# Mutating a nanobody against a DUF1934 protein

The target is a DUF1934 domain-containing protein from Bacillota.

Target sequence: MTEERKKVWLSISGTVKNQEEKDTLEFLTEGALYKEANQSCVTYEESEVSGMEGTITTVCVNAQKVSVIRLGTTNSIMEFERGKRNLTWYSTPYGDVTMGILTKDVFVNYNDEKEPTKVSIDYNIEIEGVTNSQNVLNIKITQ

Starting nanobody, numbered sequentially rather than by an antibody scheme: QVQLQESGGGLVQPGGSLRLSCAASGTTVSRSDMGWYRQAPGKERELVASINMYFFRFYAESVEGRFTISRDNVKNTLYLQMNSLKPEDTAMYYCRDERSGSWGQGTQVTVSS

A model of the two together, with the target as the first chain:
């Protein structure tokens, strides 16, 4: 049993767009905030609203770096640091392909106890080196 | 629970067009990996087109340039626009939510003179 877990409310907003299309999804869910090694993490269960029911999402932050880990019906690891391009693999019906994640900006607000209160990530997605969506993920964490 | 209902199939002449619809519940189409599959008699079910939450679209080589996958987020509905139809496009067409593995019951498309 982890004794350092705090119940929190999460307001999660995700926008995906390109030149022709845009979709914004926003939802509120309960999660758990805890510390692990050199980072603070918040974890929550996805629902049908996010299209990832059966997935547990963990968002870990350290200074201005963010990791988003999804396990369950959706599996992925995304890492974000301002100005960095990271590669990960992405499963498609045609097999796994290389997905590029270009982090345009990351912003993490901390309270006086060094706990995250807001995570904001602006990033572009590339598949096999070909553009593209512009993406914004905002998470507000309330105790 | 994910439920998918296809519609829009029918009989059409070669060179014609049809638009298939897949009404979804229990999932959010705009945030799911969604696909259209087809199965002709005596053949294996094959992927025709897919779309993910990042608007990436993937098409089978046999339909590229002729078919377009799309969705309506308000109606929570996936579409397949099929143009320049050929007799070899004759099949039962199925909608699939890739993450849950759920299938619809299918809609028949027949391309015949």
């Amino acid at each position: 049993m982890t004794e350092e877990r705090k119940k929190v409310w999460l307001s999660i907003s995700g926008t995906v767009k390109n030149q022709e299309e845009k979709d914004t999804l926003e939802f509120l869910t309960e999660g758990a905030l805890y510390k692990e090694a050199n980072q603070s993490c918040v974890t929550y269960e996805e629902s049908e609203v996010s299209g990832m029911e059966g997935t547990i999402t963990t968002v870990c932050v350290n200074a201005q770096k963010v990791s988003v880990i999804r396990l369950g019906t959706t599996n992925s690891i995304m890492e974000f640091e301002r100005g960095k391009r990271n590669l990960t693999w992405y499963s498609t019906p045609y097999g796994d392909v290389t997905m590029g994640i270009l982090t345009k900006d990351v912003f993490v607000n901390y309270n006086d106890e060094k706990e995250p209160t807001k995570v904001s990530i602006d990033y572009n997605i590339e598949i096999e080196g070909v553009t593209n969506s512009q993406n914004v993920l905002n998470i507000k964490i309330t105790q | 629970q994910v439920q998918l209902q296809e519609s829009g199939g029918g009989l059409v002449q070669p060179g014609g067009s049809l638009r298939l619809s897949c009404a979804a519940s229990g999932t959010t189409v705009s945030r799911s990996d969604m696909g259209w599959y087809r199965q002709a008699p005596g053949k294996e079910r094959e992927l025709v087109a897919s779309i993910n939450m990042y608007f990436f679209r993937f098409y089978a080589e046999s339909v590229e340039g002729r078919f377009t996958i799309s969705r309506d987020n308000v109606k929570n509905t996936l579409y397949l626009q099929m143009n320049s139809l050929k007799p070899e496009d004759t099949a039962m067409y199925y909608c699939r939510d890739e993450r849950s593995g759920s299938w619809g019951q299918g809609t028949q498309v027949t391309v015949s003179s």

Every structure and outcome here reflects how a prediction model sees the interface, not a laboratory measurement.

## Mutant 1

F55L, F56I, R57K and F58Y rewrite part of the binder's CDR2 loop. F55 lies against target V16, K17, E21 and K22, and F56 against I125, I127 and N132. R57 pairs with target E21, while F58 touches T92 and Y94.

Predicted affinity rises sharply, and this mutant becomes the incumbent, the design that new mutations build on. L55 keeps much the same patch, I56 meets target M99 and I127, K57 pairs with E20, and Y58 stays on Y94. Smaller aliphatic side chains may seat the loop better than two rings, though no single mutation can take the credit.

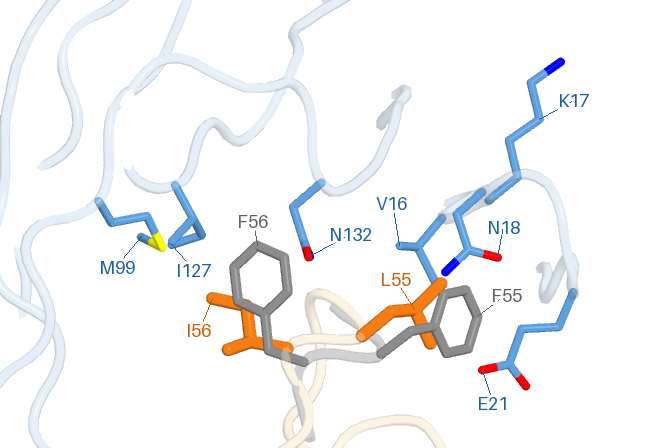
F55L and F56I near target V16, E21, M99 and I127, with old side chains gray, new ones orange and target residues blue. The close-ups each come from a single predicted structure, whose polar contacts are dashed; the discussion ignores those that don't recur across predictions.

## Mutant 2

Y54F, I56A and Y58L trim three binder side chains. Y54 sits among target M78, Y90, M99 and I125, I56 touches M99 and I127, and Y58 rests on Y94.

The mutant comes out behind in the prediction. L58 still reaches target Y94, but F54 loses M78 and A56 loses M99. Thinner hydrophobic packing is a plausible cause.

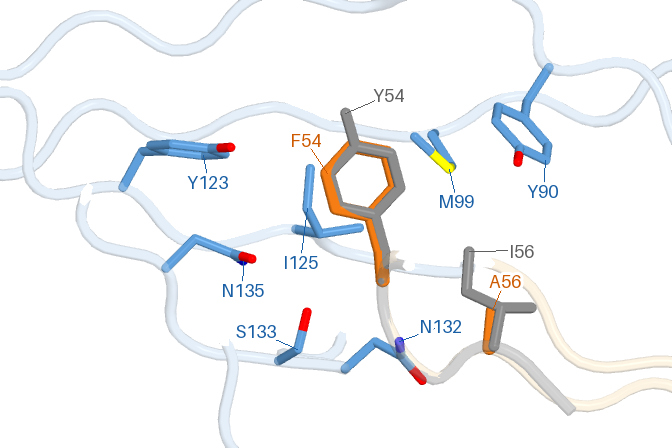
Y54F and I56A beside target Y90, M99 and I125.

## Mutant 3

In CDR1, the mutations are T28E, R31K and S32D. T28 hydrogen-bonds to the backbone of target E48 and V49. R31 forms a salt bridge with target D23 and bonds to the G14 and D23 backbone, while S32 grazes G51.

Predicted affinity is far lower, and the model cannot place the binder reliably. Two new acids near the target's acidic loop may be repelled, and lysine cannot reproduce arginine's spread of hydrogen bonds.

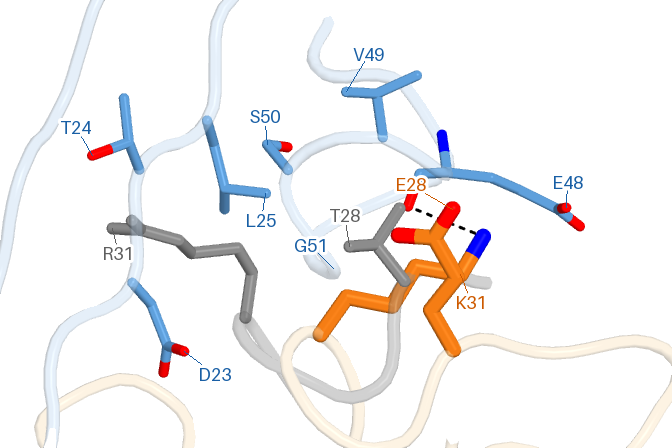
R31K and T28E with target D23, L25, E48 and V49.

## Mutant 4

T28D joins L55V, I56H and Y58N. Binder T28 holds the target backbone at E48 and V49, L55 covers V16 through N18 and E21, I56 meets M99 and I127, and Y58 touches Y94.

This combination is much inferior by the score, with no trustworthy binding pose. Making two hydrophobic contacts polar could be costly, as could an acid beside target E48.

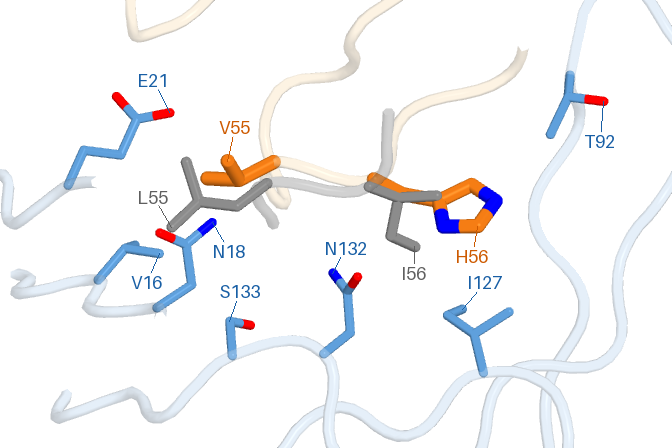
L55V and I56H among target V16, N18, E21 and I127.

## Mutant 5

T28I, D33I and Y54F each remove a polar group. T28 bonds to the target's E48 and V49 backbone, D33 bonds to Y90, and Y54 occupies the pocket around M78 and I125.

Predicted affinity falls steeply. I28 and I33 touch target V49 and Y90 respectively, without the old hydrogen bonds, and binder R31 loses its two backbone bonds. The combined loss may outweigh what the greasier side chains offer.

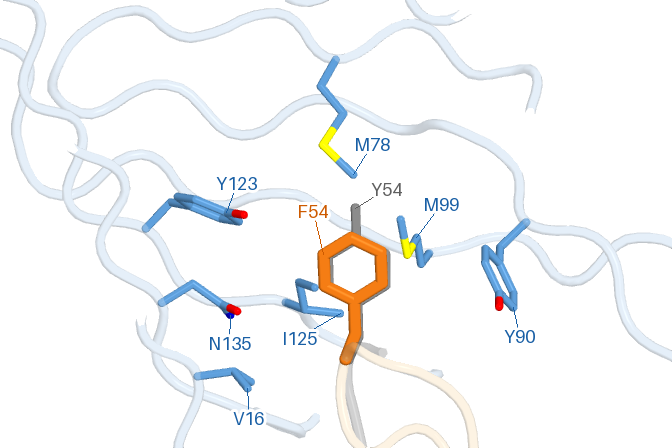
Y54F surrounded by target M78, Y90, M99 and I125.

## Mutant 6

Here Y54F comes with S30Y and E98D. Binder Y54 fills its hydrophobic pocket, S30 hydrogen-bonds to target D23, and E98 leans on P93.

The result is inferior by the score. F54 keeps the pocket contacts and Y30 spreads over target V16 and D23 through L25, but D98 hardly reaches P93. Binder T28 and R31 also lose hydrogen bonds, so the bulky Y30 may gain its contacts at its neighbors' expense.

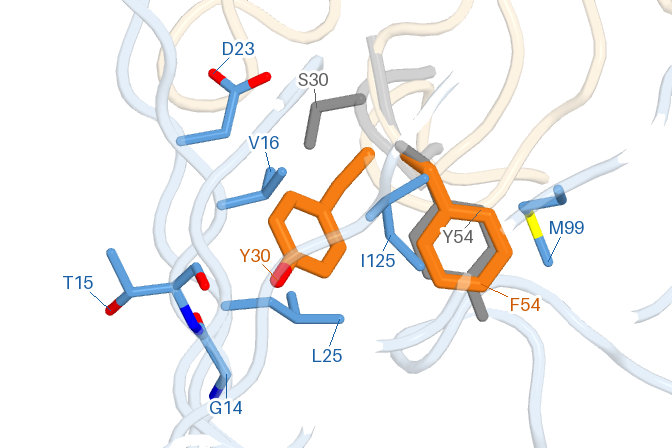
Y54F and S30Y with target V16, D23, L25 and I125.

## Mutant 7

G26R, Y54I, K57E and E98M span all three binding loops. G26 skims target E48 and E53, Y54 sits against M78 and I125, K57 pairs with E20, and E98 touches P93.

The mutant comes out far behind in the prediction, and its placement is uncertain. Isoleucine may fill the pocket less well than a ring, and K57E swaps an attraction to target E20 for probable repulsion.

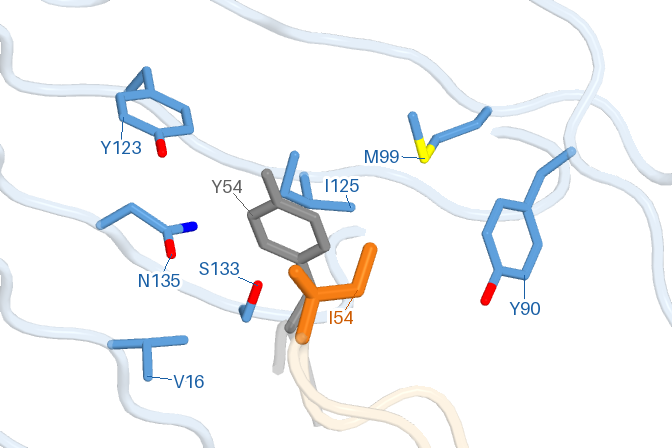
Y54I near target Y90, M99, Y123 and I125.

## Mutant 8

N52D, Y54F and Y58L all fall in CDR2. Binder N52 and Y54 both touch target Y90, and Y58 lies on Y94.

Predicted affinity is lower. D52 hydrogen-bonds to target Y90, F54 contacts M78, Y123 and I125, and L58 moves to T92. Binder D33, however, loses its hold on Y90, perhaps because two acids compete for one tyrosine.

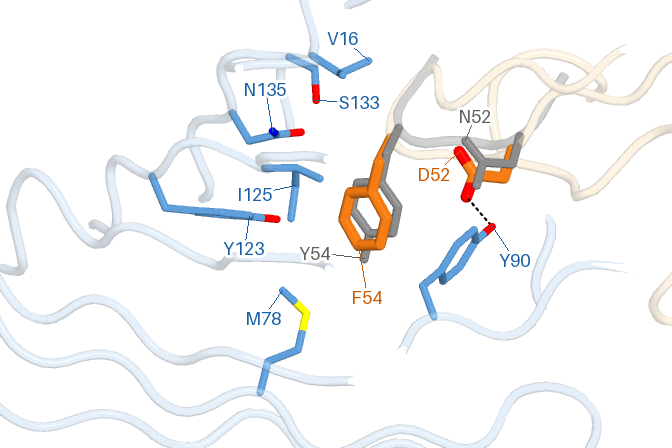
Y54F and N52D alongside target M78, Y90 and Y123.

## Mutant 9

The mutations are M53E, Y54F and R99N. M53 only brushes target V16 and Y90, Y54 occupies the pocket, and R99 hydrogen-bonds to target T74 and Y90.

Predicted affinity is higher, and all three pass into the new incumbent. E53 forms a salt bridge with target R70, F54 nestles against M78, Y123 and I125, and N99 keeps the T74 bond. Binder R31 gains a salt bridge to target E46, though it also nears the positive R70. Turning an underused methionine into a charge partner is an appealing explanation, but that change is not tested alone.

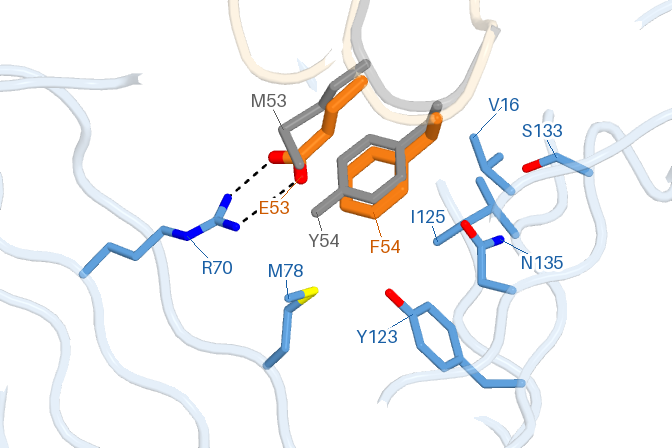
Y54F and M53E with target R70, M78, Y123 and I125.

## Mutant 10

T28G, D33N and Y58K accompany the reversion F54Y. T28 touches target L25 and bonds to the E48 and V49 backbone. D33 grazes target Y90, F54 meets M78, Y123 and I125, and Y58 rests on Y94.

Predicted affinity falls a long way. Y54 adds a hydrogen bond to target R70, but G28, N33 and K58 make only glancing contact. Losing the grip at both 28 and 58 probably outweighs the new bond.

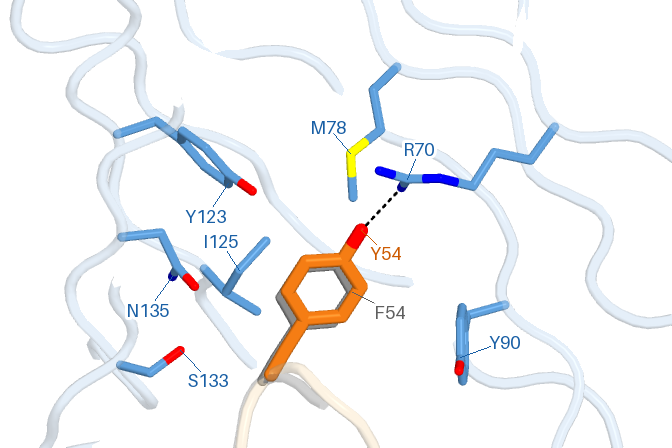
F54Y amid target R70, M78, Y90 and I125.

## Mutant 11

N52Y, F54M and L55Y redistribute CDR2's rings. N52 bonds to target Y90, F54 fills the pocket, and L55 lies along V16 through N18 and E21.

The mutant is far inferior by the score, and no dependable pose emerges. Two tyrosines may crowd the loop, while flexible methionine may be a poor substitute for the pocket's ring.

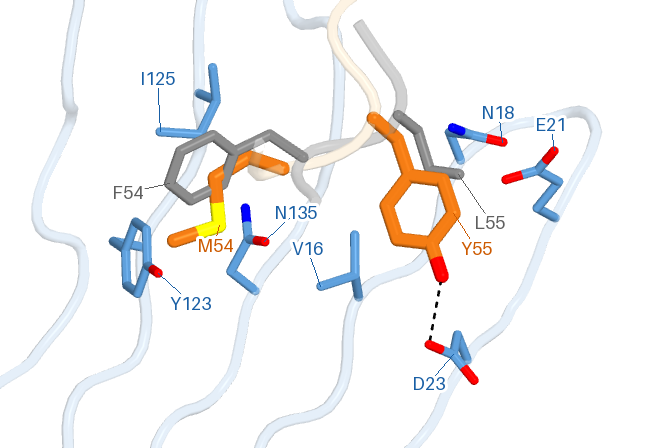
F54M and L55Y near target V16, E21, Y123 and I125.

## Mutant 12

Next come T28I, I56V and Y58L. T28 bonds to the backbone of target E48 and V49, I56 touches I125 and I127, and Y58 sits on Y94.

The mutant comes out ahead in the prediction and becomes the incumbent. I28 lies across target V49, S50 and G51, V56 contacts Y90, M99 and I127, and L58 contacts Y90, T92 and V97. The binder's own S50 and I51 backbone gain hydrogen bonds to Y90 as N52 loses its bond.

A closer fit around target Y90 may explain the gain. T28I and Y58L both appeared in losing mutants, a reminder that a group's outcome does not condemn each member.

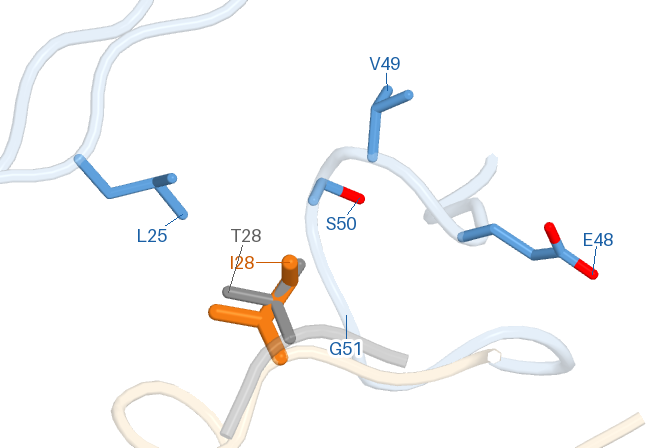
T28I beside target L25 and E48 through G51.

## Mutant 13

I28P, D33Y and V56M alter three packing residues. I28 covers target V49 through G51, D33 touches Y90, and V56 meets Y90, M99 and I127.

Predicted affinity falls, although the new side chains reach more residues: P28 adds target L25, Y33 adds T92 and P93, and M56 extends to V130 and T131. Binder S50 and I51 lose their bonds to Y90, and F54 its backbone bond to N132, suggesting that the extra bulk unseats CDR2.

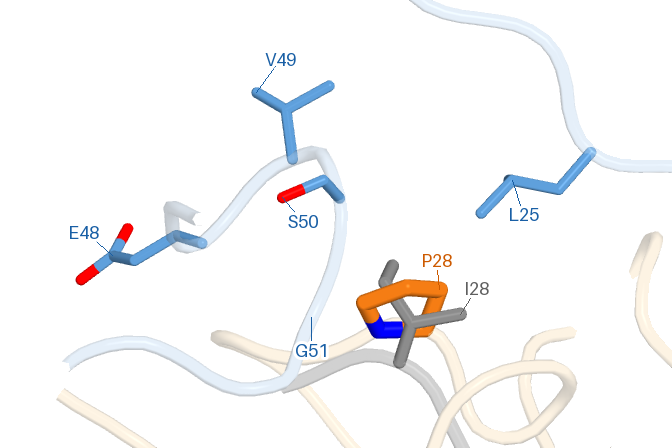
I28P with target L25, V49, S50 and G51.

## Mutant 14

This mutant carries G26R, S50N and F54V. Binder G26 skims target E48, binder S50 bonds to Y90, and F54 sits among M78, M99, Y123 and I125.

Predicted affinity is much lower. V54 keeps its backbone bonds but packs only against target I125, N50 finds no stable partner, and R26 still hardly meets E48. Binder I28 loses its packing too. An underfilled pocket is a likely contributor.

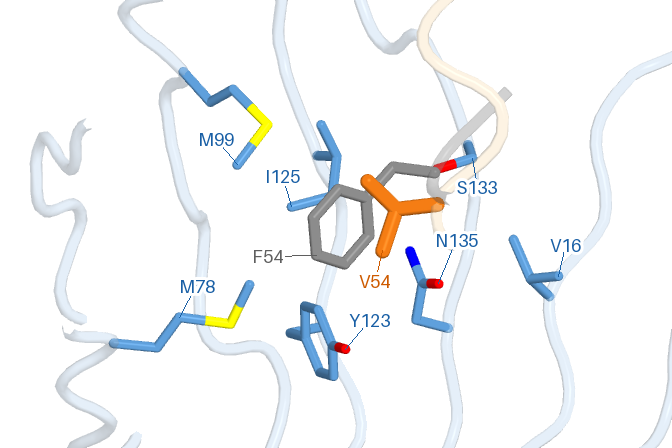
F54V among target M78, M99, Y123 and I125.

## Mutant 15

G26D, I28Y, I51Y and L55P change two loops. G26 is near target E48, I28 covers V49 through G51, I51's backbone bonds to Y90, and L55 lines the V16 patch.

The mutant lands far behind in the prediction, in a shifted pose. D26 faces the like-charged target E48, Y28 retains only V49, Y51 loses the Y90 bond, and P55 gives up leucine's packing. Repulsion and a distorted CDR2 could both contribute.

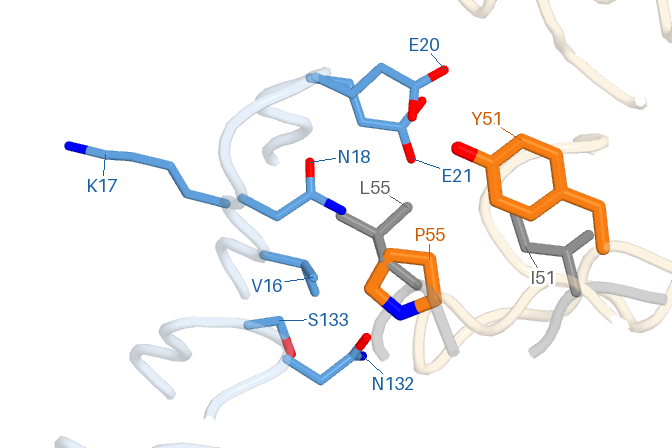
L55P and I51Y near target V16, E20, E21 and N132.

## Mutant 16

F54G, L55V and N99Q arrive together. F54 fills the target pocket, L55 covers V16 through N18 and E21, and binder N99 bonds to target T74.

Predicted affinity falls heavily, leaving no reliable pose to inspect. Glycine would leave the pocket empty, which seems the likeliest cause, although the other mutations may add to it.

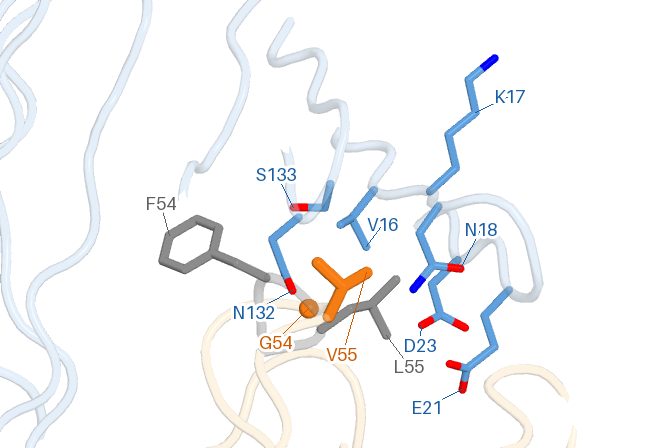
F54G and L55V laid onto the incumbent's pose, with target V16, N18, E21 and N132.

## What this target wants

Mutant 12 is the best design overall, with predicted affinity far above the start. It carries T28I, M53E, Y54F, F55L, F56V, R57K, F58L and R99N.

Final sequence: QVQLQESGGGLVQPGGSLRLSCAASGTIVSRSDMGWYRQAPGKERELVASINEFLVKLYAESVEGRFTISRDNVKNTLYLQMNSLKPEDTAMYYCRDENSGSWGQGTQVTVSS

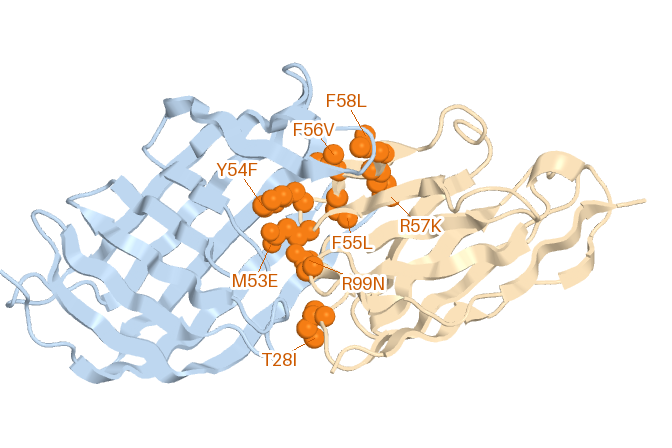
The whole final complex, with the target pale blue, the binder pale orange and side chains that differ from the start as orange spheres.

The predictions favor an interface centered on CDR2, though grouped mutations make each preference an inference. Binder position 54 wants an aromatic ring in the pocket formed by target M78, M99, Y123 and I125, with its backbone bonded to N132 and S133. Every mutant without that ring fares far worse. Around it, modest aliphatic side chains suit the surface: leucine at 55, valine or isoleucine at 56, and leucine at 58.

The favored polar contacts join binder S50 and the I51 backbone to target Y90, E53 to R70, K57 to E20 or E21, and N99 to T74. In CDR1, the predictions favor arginine at 31 for the target's acids, and isoleucine or threonine at 28 against the loop around V49.

They disfavor combinations that put acids near target E48 or E20, make binder positions 56 and 58 polar, or crowd positions 30, 33, 51 or 52 with large rings. Extra contacts seem to help only when the binder's loops stay well seated.